Side-chain swaps in a minibinder against a bacterial anti-sigma factor antagonist

The binder covers a mostly helical surface of a bacterial anti-sigma factor antagonist, made up of two helical stretches and an adjoining loop. It is an 83-residue minibinder and meets the target with its second and third helices. All structures and effects described here come from computation, and none has been measured experimentally.

Target sequence: MKVEYHLEDNVGIVKIIGDLDAYSIRELQKKFNSYLKDTVYFVLDLSELDFLDSTGLGTIINFVKYLAELEGALCIVNPKPKPRMVFEITQAYKIIDFYDDLESAKTAMKTAQES

Starting binder sequence: GEVEEAERILERMKGIPPGDFEEIQRAFSELIRILFRMFDRLEEEGEEEDEEAEEELEEAKEIVREGFEIFLEALWKFQDGSR

In silico complex, binder last:
Amino acid sequence: MKVEYHLEDNVGIVKIIGDLDAYSIRELQKKFNSYLKDTVYFVLDLSELDFLDSTGLGTIINFVKYLAELEGALCIVNPKPKPRMVFEITQAYKIIDFYDDLESAKTAMKTAQES
Amino acid sequence: GEVEEAERILERMKGIPPGDFEEIQRAFSELIRILFRMFDRLEEEGEEEDEEAEEELEEAKEIVREGFEIFLEALWKFQDGSR
């Protein structure tokens, strides 16, 4: 697993590449905790996420819950077909906003922080 | 087949004590792997769609949804218990 990160207009853009499972969640959690020092508004770019298991899914749910407690937000952009199917089945769209492109997601997070 | 395998895993999940989050988590991961295998096979068919395979995938999705409810409840109890 690889994580790419940059801050843009107080929005943290986090791209996850490869697999999100029991072997990779600890690294992601450590990195996410450091990103929280910059902002509480995030875009999770899943365009290169190949695999997601129950551990990965639980980790994402926990990030969303934790950010909501901080009055921040997280949205997801561009999940591949298999992770997208999991999000649809679990009805994740009821608690997480999804976007079809990165610019729409960035705009939504900029708007959210200005409210 | 795969639907029957998924049903057996779901029945096993129903029998796992809620406090055994790790075992519930592993079982739910098995369900996700079955779903992904079915999805990959259906996509390899190309334009030759198999209505039976599509119906089986929809059945598997329902099983995974039910397994997710069990997983989510266990996840929340696990977090509360670690306070």

On the target, the loop F51–D53 leads into a helix carrying S54, T55, L57, G58, I61, N62 and K65. The other stretch presents P81, K82, M85, V86, I89 and T90. Every swap is made in the binder, and each candidate is compared with the parent sequence, meaning the best design up to that point.

Candidate 1 combines R65→A and Q79→N and is expected to enhance affinity. Both positions lie on binder helix 3. Alanine, like the arginine before it, only grazes target I89, while asparagine keeps the hydrogen bond to target N62 with a shorter amide side chain. The contacts are essentially unchanged and do not explain the gain. Both swaps are carried forward in the parent sequence.

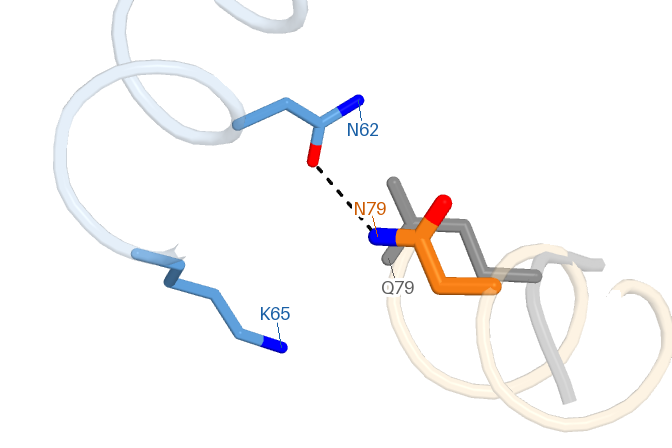
Q79→N beside target N62 and K65, with the old side chain in gray, the new one in orange and target residues in blue. These views use one predicted model apiece and draw its polar contacts as dashes; the text goes by what most predictions agree on, which may be fewer bonds.

Candidate 2, with F39→Y, K61→R and V64→I, is predicted to destabilize the complex. Tyrosine on helix 2 loses the phenylalanine's contact with target P81. On helix 3, arginine keeps target I89 but gives up M85, and isoleucine meets I89 as valine did. Binder F36 also leaves M85, although I32 and L35 gain contacts with target V86 and I89. Looser packing around M85 may contribute, and the parent sequence stands.

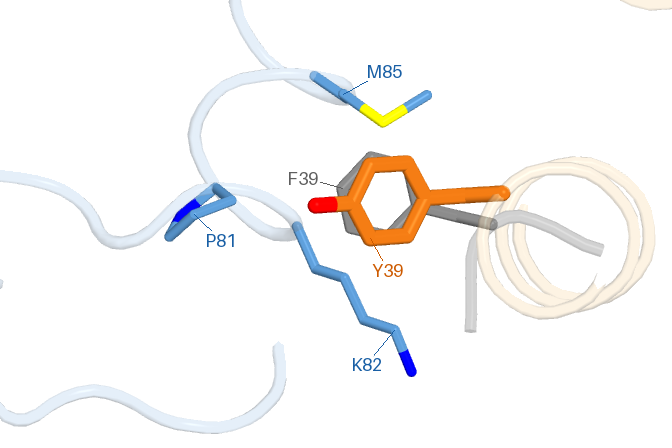
F39→Y with target P81, K82 and M85.

In candidate 3, S29→E and L75→Y are expected to reduce affinity sharply. Glutamate preserves the serine's hydrogen bonds to target S54 but brings a negative charge close to target D53, and binder Q25 loses its backbone hydrogen bond to S54 and its packing on T55. Tyrosine, replacing a leucine at the fringe, lies against target G58 and bonds to N62. Charge repulsion and the disturbance nearby plausibly outweigh those additions.

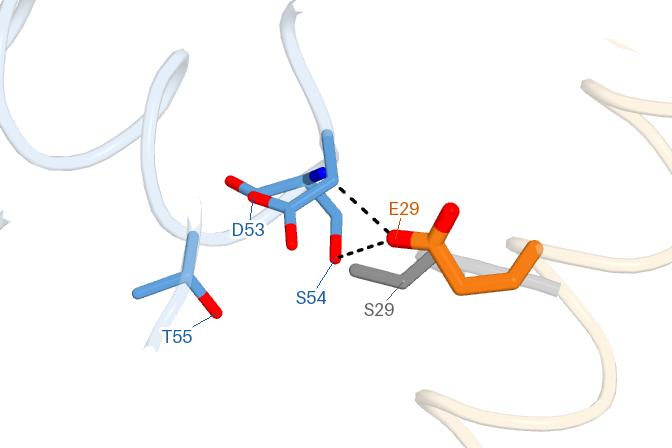
S29→E with target D53, S54 and T55.

Candidate 4 pairs D40→R with K61→N, which is predicted to destabilize the complex greatly. No reliable binding arrangement emerges, so only the old contacts can be read. Binder D40 forms a salt bridge with target K82, and arginine would put like charges together there. Asparagine is also too short to copy the way the lysine's hydrocarbon stem lies across target M85 and I89.

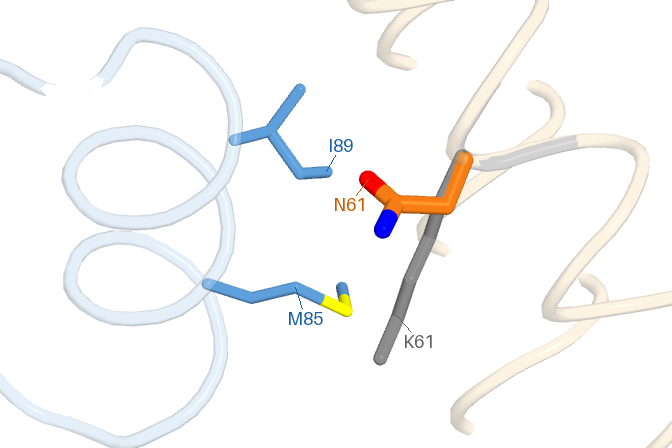
K61→N with target M85 and I89, with the variant laid onto the earlier design's pose.

With F36→T and F68→Y, candidate 5 is expected to reduce affinity severely, and its position on the target is uncertain. In the parent sequence, F36 sits among target F51, K82, M85 and V86, while F68 meets L57, I61 and T90. Tyrosine retains an aromatic ring, whereas a small, polar threonine could fill little of the space around position 36. That is a likely cause, though the pair does not isolate it.

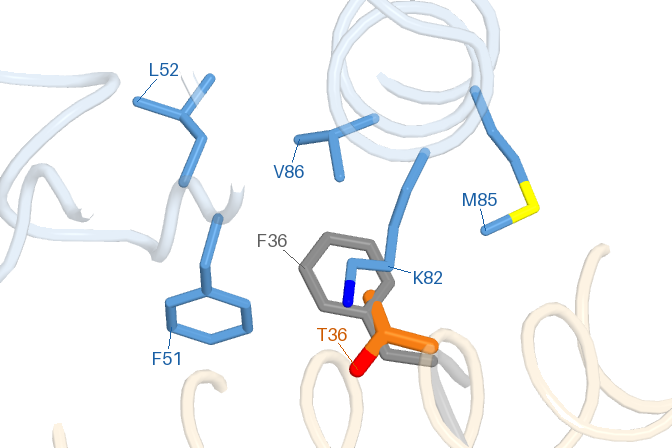
F36→T with target F51, L52, K82, M85 and V86.

Candidate 6 carries S29→K, R33→S and K61→A, and a large destabilization of the complex is predicted. The model cannot place this binder with confidence. The swaps replace a serine bonded to target S54 with a long cation, and shorten the side chains resting on target F51 and on M85 and I89. Because arginine and lysine offer nonpolar stems as well as charge, truncating them may cost packing.

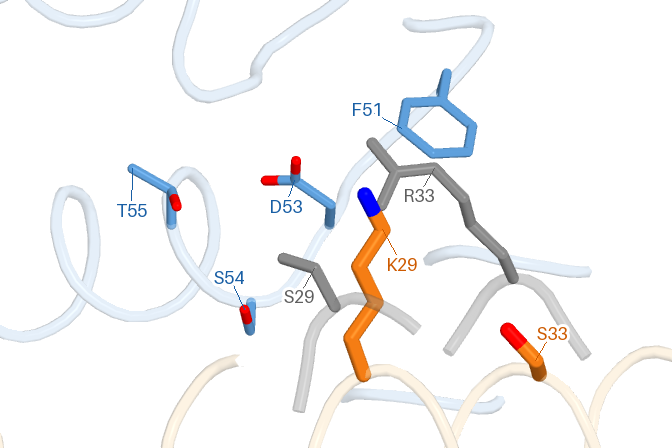
S29→K and R33→S with target F51, D53, S54 and T55.

Candidate 7 introduces Q25→N, F68→Y and F71→W and is predicted to stabilize the complex. The phenylalanine at 71 covers target S54 and G58, and the larger tryptophan extends this to L57 and I61. Glycine has no side chain, so G58 probably leaves room for a broad ring to lie against the helix. Tyrosine at 68 keeps L57 and T90 but gives up I61. Asparagine at 25 retains the backbone hydrogen bond to S54 and has further bonds to S54 and T55 where glutamine packed, while binder S29 loses its bonds to S54. The credit cannot be divided, and all three swaps enter the parent sequence.

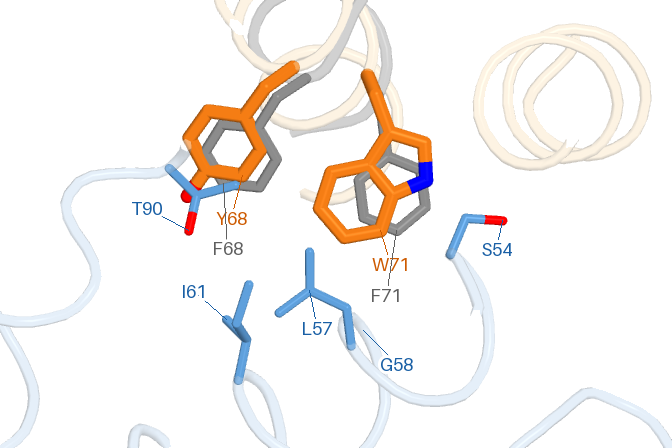
F71→W and F68→Y with target S54, L57, G58, I61 and T90.

In candidate 8, I32→N, F36→H and D40→N are expected to reduce affinity greatly, and no dependable model of the complex results. All three lie along helix 2. Polar groups replace the isoleucine against target D53 and S54 and the phenylalanine between F51 and V86, and a neutral amide cannot form the salt bridge to K82. The helix presumably loses both nonpolar packing and charge attraction.

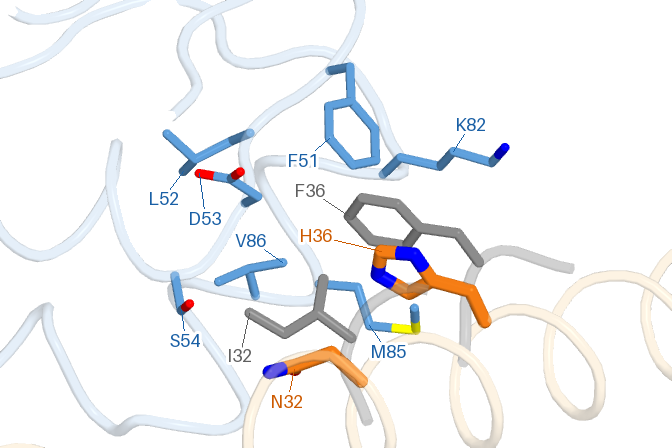
F36→H and I32→N with target F51, L52, D53, S54, K82, M85 and V86.

Candidate 9, with I32→K and F36→Y, is predicted to destabilize the complex strongly. Its binding mode is unresolved. Lysine might seem a good partner for target D53, but the isoleucine it replaces packs closely there, and burying a charge is costly. Tyrosine would add a hydroxyl to the largely nonpolar surroundings of target F51, M85 and V86. Either swap could be responsible.

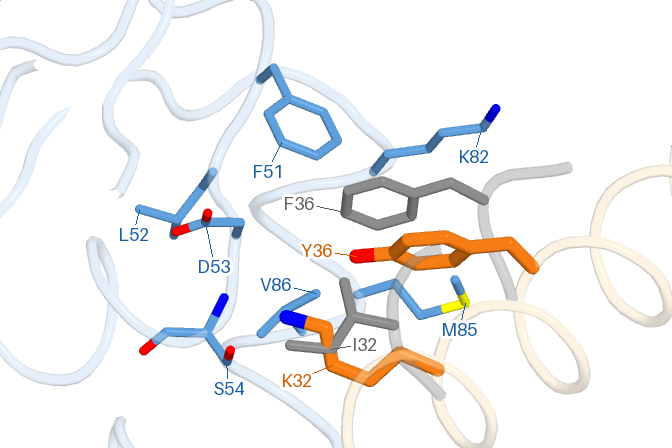
F36→Y and I32→K with target F51, L52, D53, S54, K82, M85 and V86.

For candidate 10, D40→Q, W71→V and N79→I are expected to reduce affinity steeply, leaving the placement of the binder in doubt. Glutamine lacks the charge that pairs with target K82, valine is much too small to span S54 through I61, and isoleucine has no side-chain group able to hydrogen-bond with N62. Separate parts of the interface are probably weakened at once.

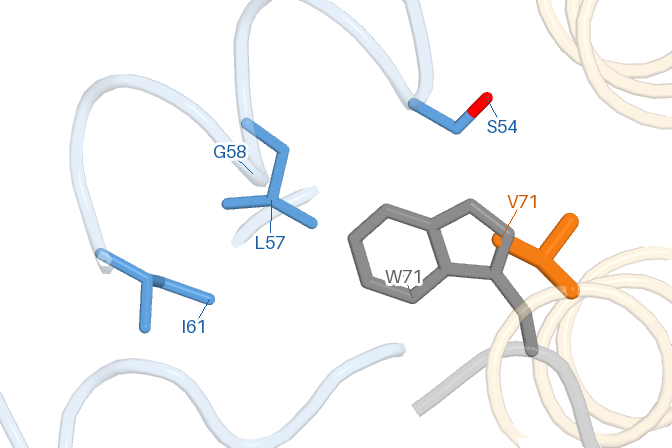
W71→V with target S54, L57, G58 and I61.

Candidate 11 combines F36→M, A65→L and W76→V and is expected to reduce affinity. Methionine keeps target K82 but loses F51, M85 and V86, suggesting that a flexible nonpolar chain is a poor substitute for the ring. Leucine at binder position 65 now packs against target I89, and valine at 76 gives up a marginal contact with target K65. The added packing does not make up for the other changes.

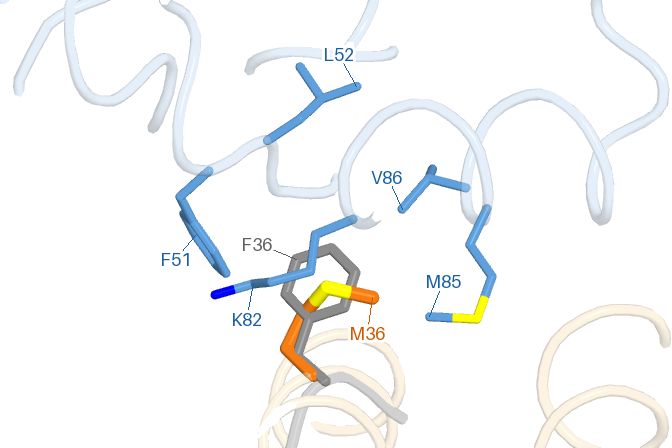
F36→M with target F51, L52, K82, M85 and V86.

With F28→H, F39→Y and Y68→L, candidate 12 is predicted to destabilize the complex markedly. Histidine stays against target S54 and adds a hydrogen bond to it, but binder N25 loses its own bonds to that serine. Leucine at 68 keeps target T90 and loses L57. Tyrosine at 39 here retains P81, K82 and M85, so the visible losses lie around S54 and L57.

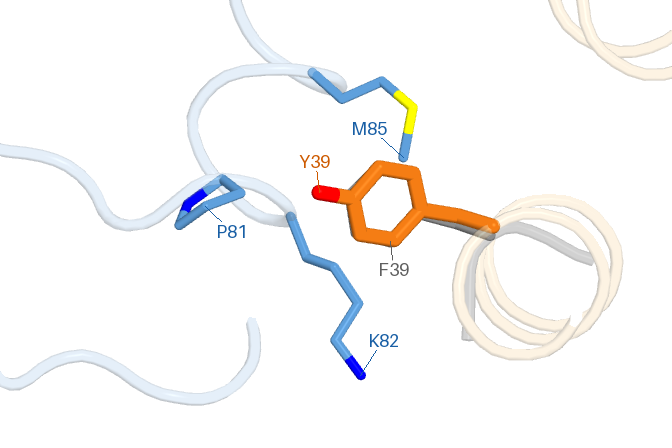
F39→Y with target P81, K82 and M85.

Candidate 13 has L35→G, A65→L and L75→I, and its affinity is expected to be greatly reduced. The prediction does not settle on a trustworthy pose. Glycine removes the side chain resting on target M85 and tends to weaken helices. The other swaps alter residues that only brush target I89 or the G58, I61 and N62 patch, making glycine the likeliest, though unproven, cause.

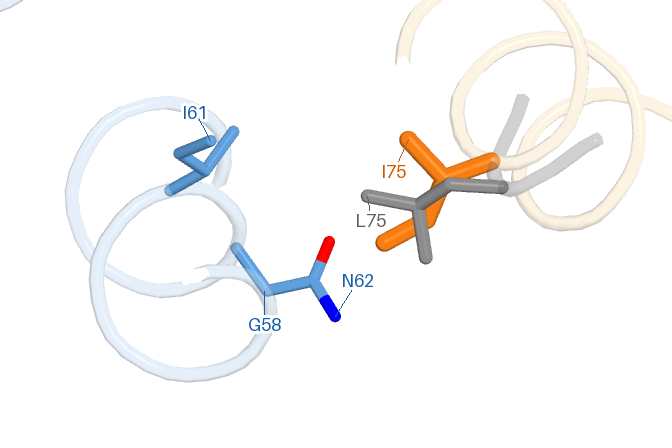
L75→I with target G58, I61 and N62.

In candidate 14, I32→T, F39→W and Y68→F are predicted to destabilize the complex substantially. Threonine holds no lasting contact where isoleucine meets target D53 and S54, and tryptophan loses P81 despite its greater size. Phenylalanine at 68 regains target I61 alongside L57 and T90. The lost packing along helix 2 seems the better explanation.

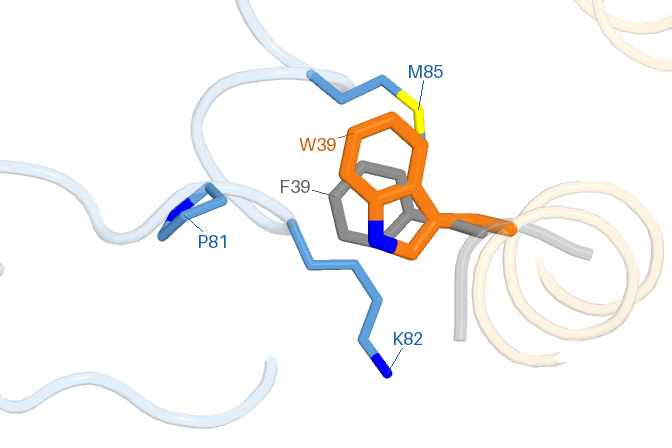
F39→W with target P81, K82 and M85.

Candidate 15 pairs A65→V with R83→K and is expected to reduce affinity. Valine packs against target I89, which alanine only skims, while neither residue at loop position 83 engages the target steadily. The contacts do not account for the decline. Valine suits a helix less well than alanine, which may play a part.

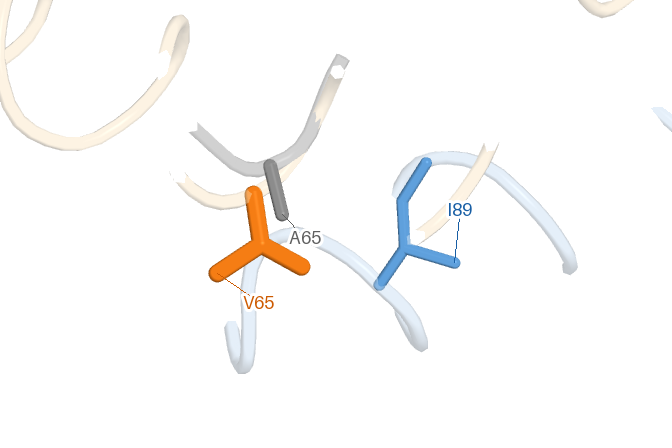
A65→V with target I89.

Candidate 16, carrying L35→K, Y68→W and R83→A, is predicted to destabilize the complex considerably. Lysine meets target I89 in place of M85. Tryptophan leaves L57, keeps T90 and reaches I61, Q91, A92 and I95, while position 83 remains out of contact. Binder F28 and I32 lose target S54 and D53, respectively, and both pick up T90; F36 loses F51, and L75 gains I61. The binder appears to shift away from the target loop, and the new contacts do not compensate.

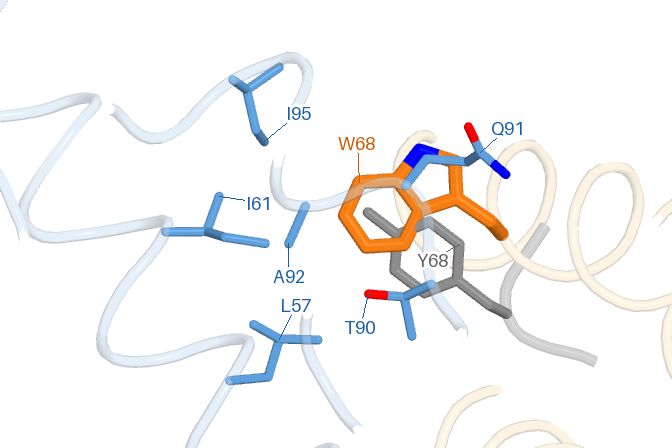
Y68→W with target L57, I61, T90, Q91, A92 and I95.

For candidate 17, L35→V, A65→M and W71→M are expected to reduce affinity sharply. Valine still meets target M85, and position 65 remains marginal, but methionine at 71 keeps none of the tryptophan's contacts. Binder N25 and N79 also lose their hydrogen bonds to target T55 and N62, although S29 regains one to S54. The ring may therefore help seat the binder along this whole target helix.

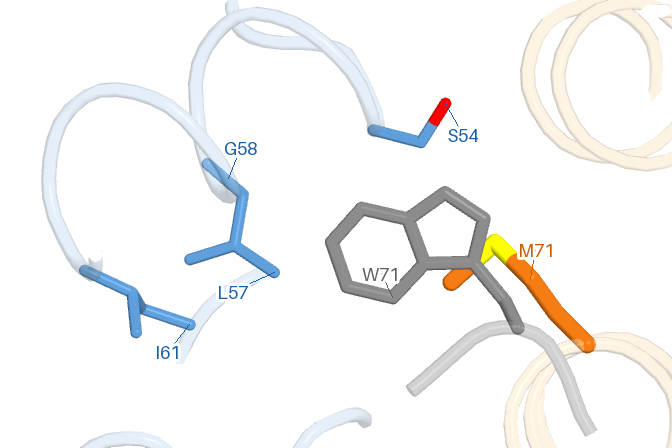
W71→M with target S54, L57, G58 and I61.

Candidate 18 makes the swaps F36→M, F39→L and W71→A and is predicted to destabilize the complex severely. No convincing bound structure is obtained. The swaps remove aromatic rings from the target's F51 and P81–V86 region and from its S54–I61 stretch. All the replacements are nonpolar, which suggests that size and shape matter as well as hydrophobicity.

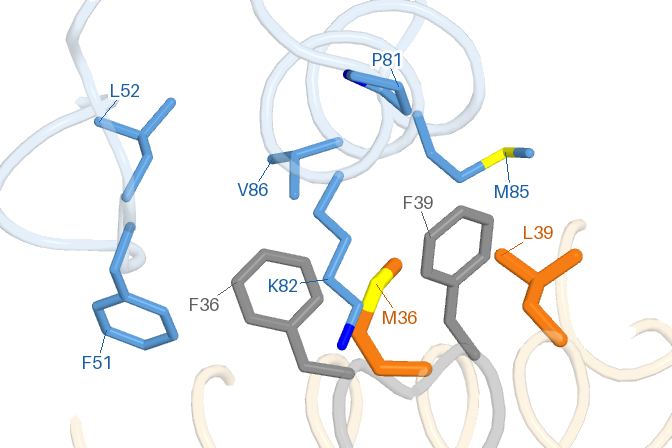
F36→M and F39→L with target F51, L52, P81, K82, M85 and V86.

With S29→G, L35→E and L75→F, candidate 19 is expected to reduce affinity greatly, and its docking is uncertain. Glutamate would set a charge against nonpolar target M85, where leucine packs. Binder S29 and L75 make only glancing contacts in the parent sequence, but glycine could loosen helix 2 and phenylalanine adds bulk near target G58. These effects cannot be separated.

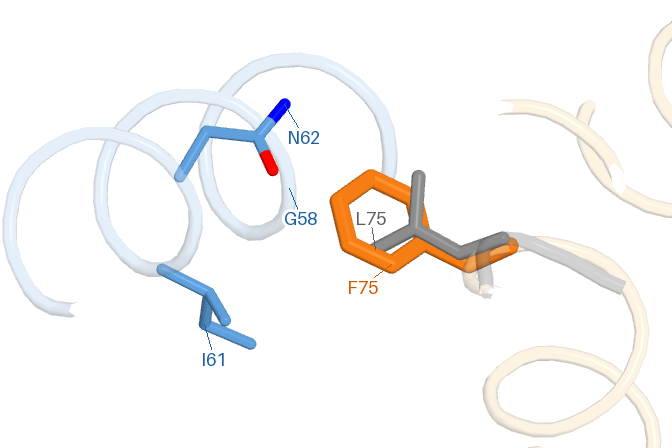
L75→F with target G58, I61 and N62.

The best design overall is candidate 7, which carries Q25→N, R65→A, F68→Y, F71→W and Q79→N. It is expected to enhance affinity relative to the starting binder, and its interface is predicted with confidence.

Final binder sequence: GEVEEAERILERMKGIPPGDFEEINRAFSELIRILFRMFDRLEEEGEEEDEEAEEELEEAKEIVAEGYEIWLEALWKFNDGSR

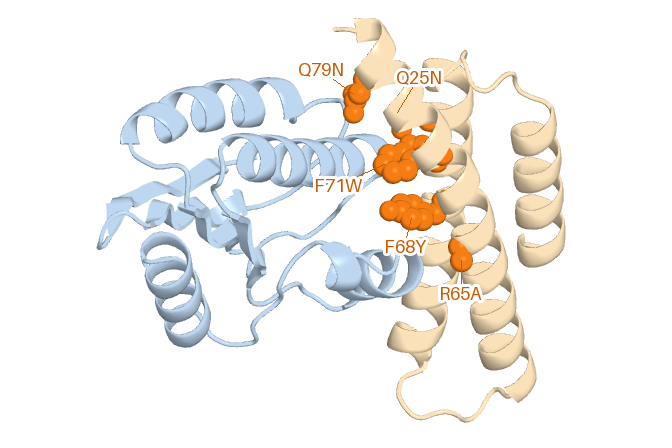
The whole final complex, with the target in pale blue, the binder in pale orange and side chains that differ from the start as orange spheres.

The predictions favor a binder that lays aromatic and other nonpolar side chains across both target helices, although the swaps were always grouped and preferences at single positions remain inferences. On binder helix 2, they favor F36 among target F51, K82, M85 and V86, F39 beside P81, L35 on M85, and F28 and I32 against S54. On helix 3, they favor a broad ring, W71, over target G58 and its neighbors, with Y68 on L57 and T90. The stem of binder K61 and the side chain of V64 cover target I89, and a small alanine suffices at binder position 65.

Around this core, the predictions favor an acid at binder position 40 for target K82, and short amides at 25 and 79 for hydrogen bonds to S54, T55 and N62. They argue against a negative charge near target D53, a positive charge facing K82, polar or charged replacements at binder positions 32, 35 and 36, and nonaromatic residues at 36 and 71. Extra bulk at 39 or 68 also appears only in candidates with reduced predicted affinity once it reaches the size of tryptophan, so new contacts seem most useful when the existing fit is preserved.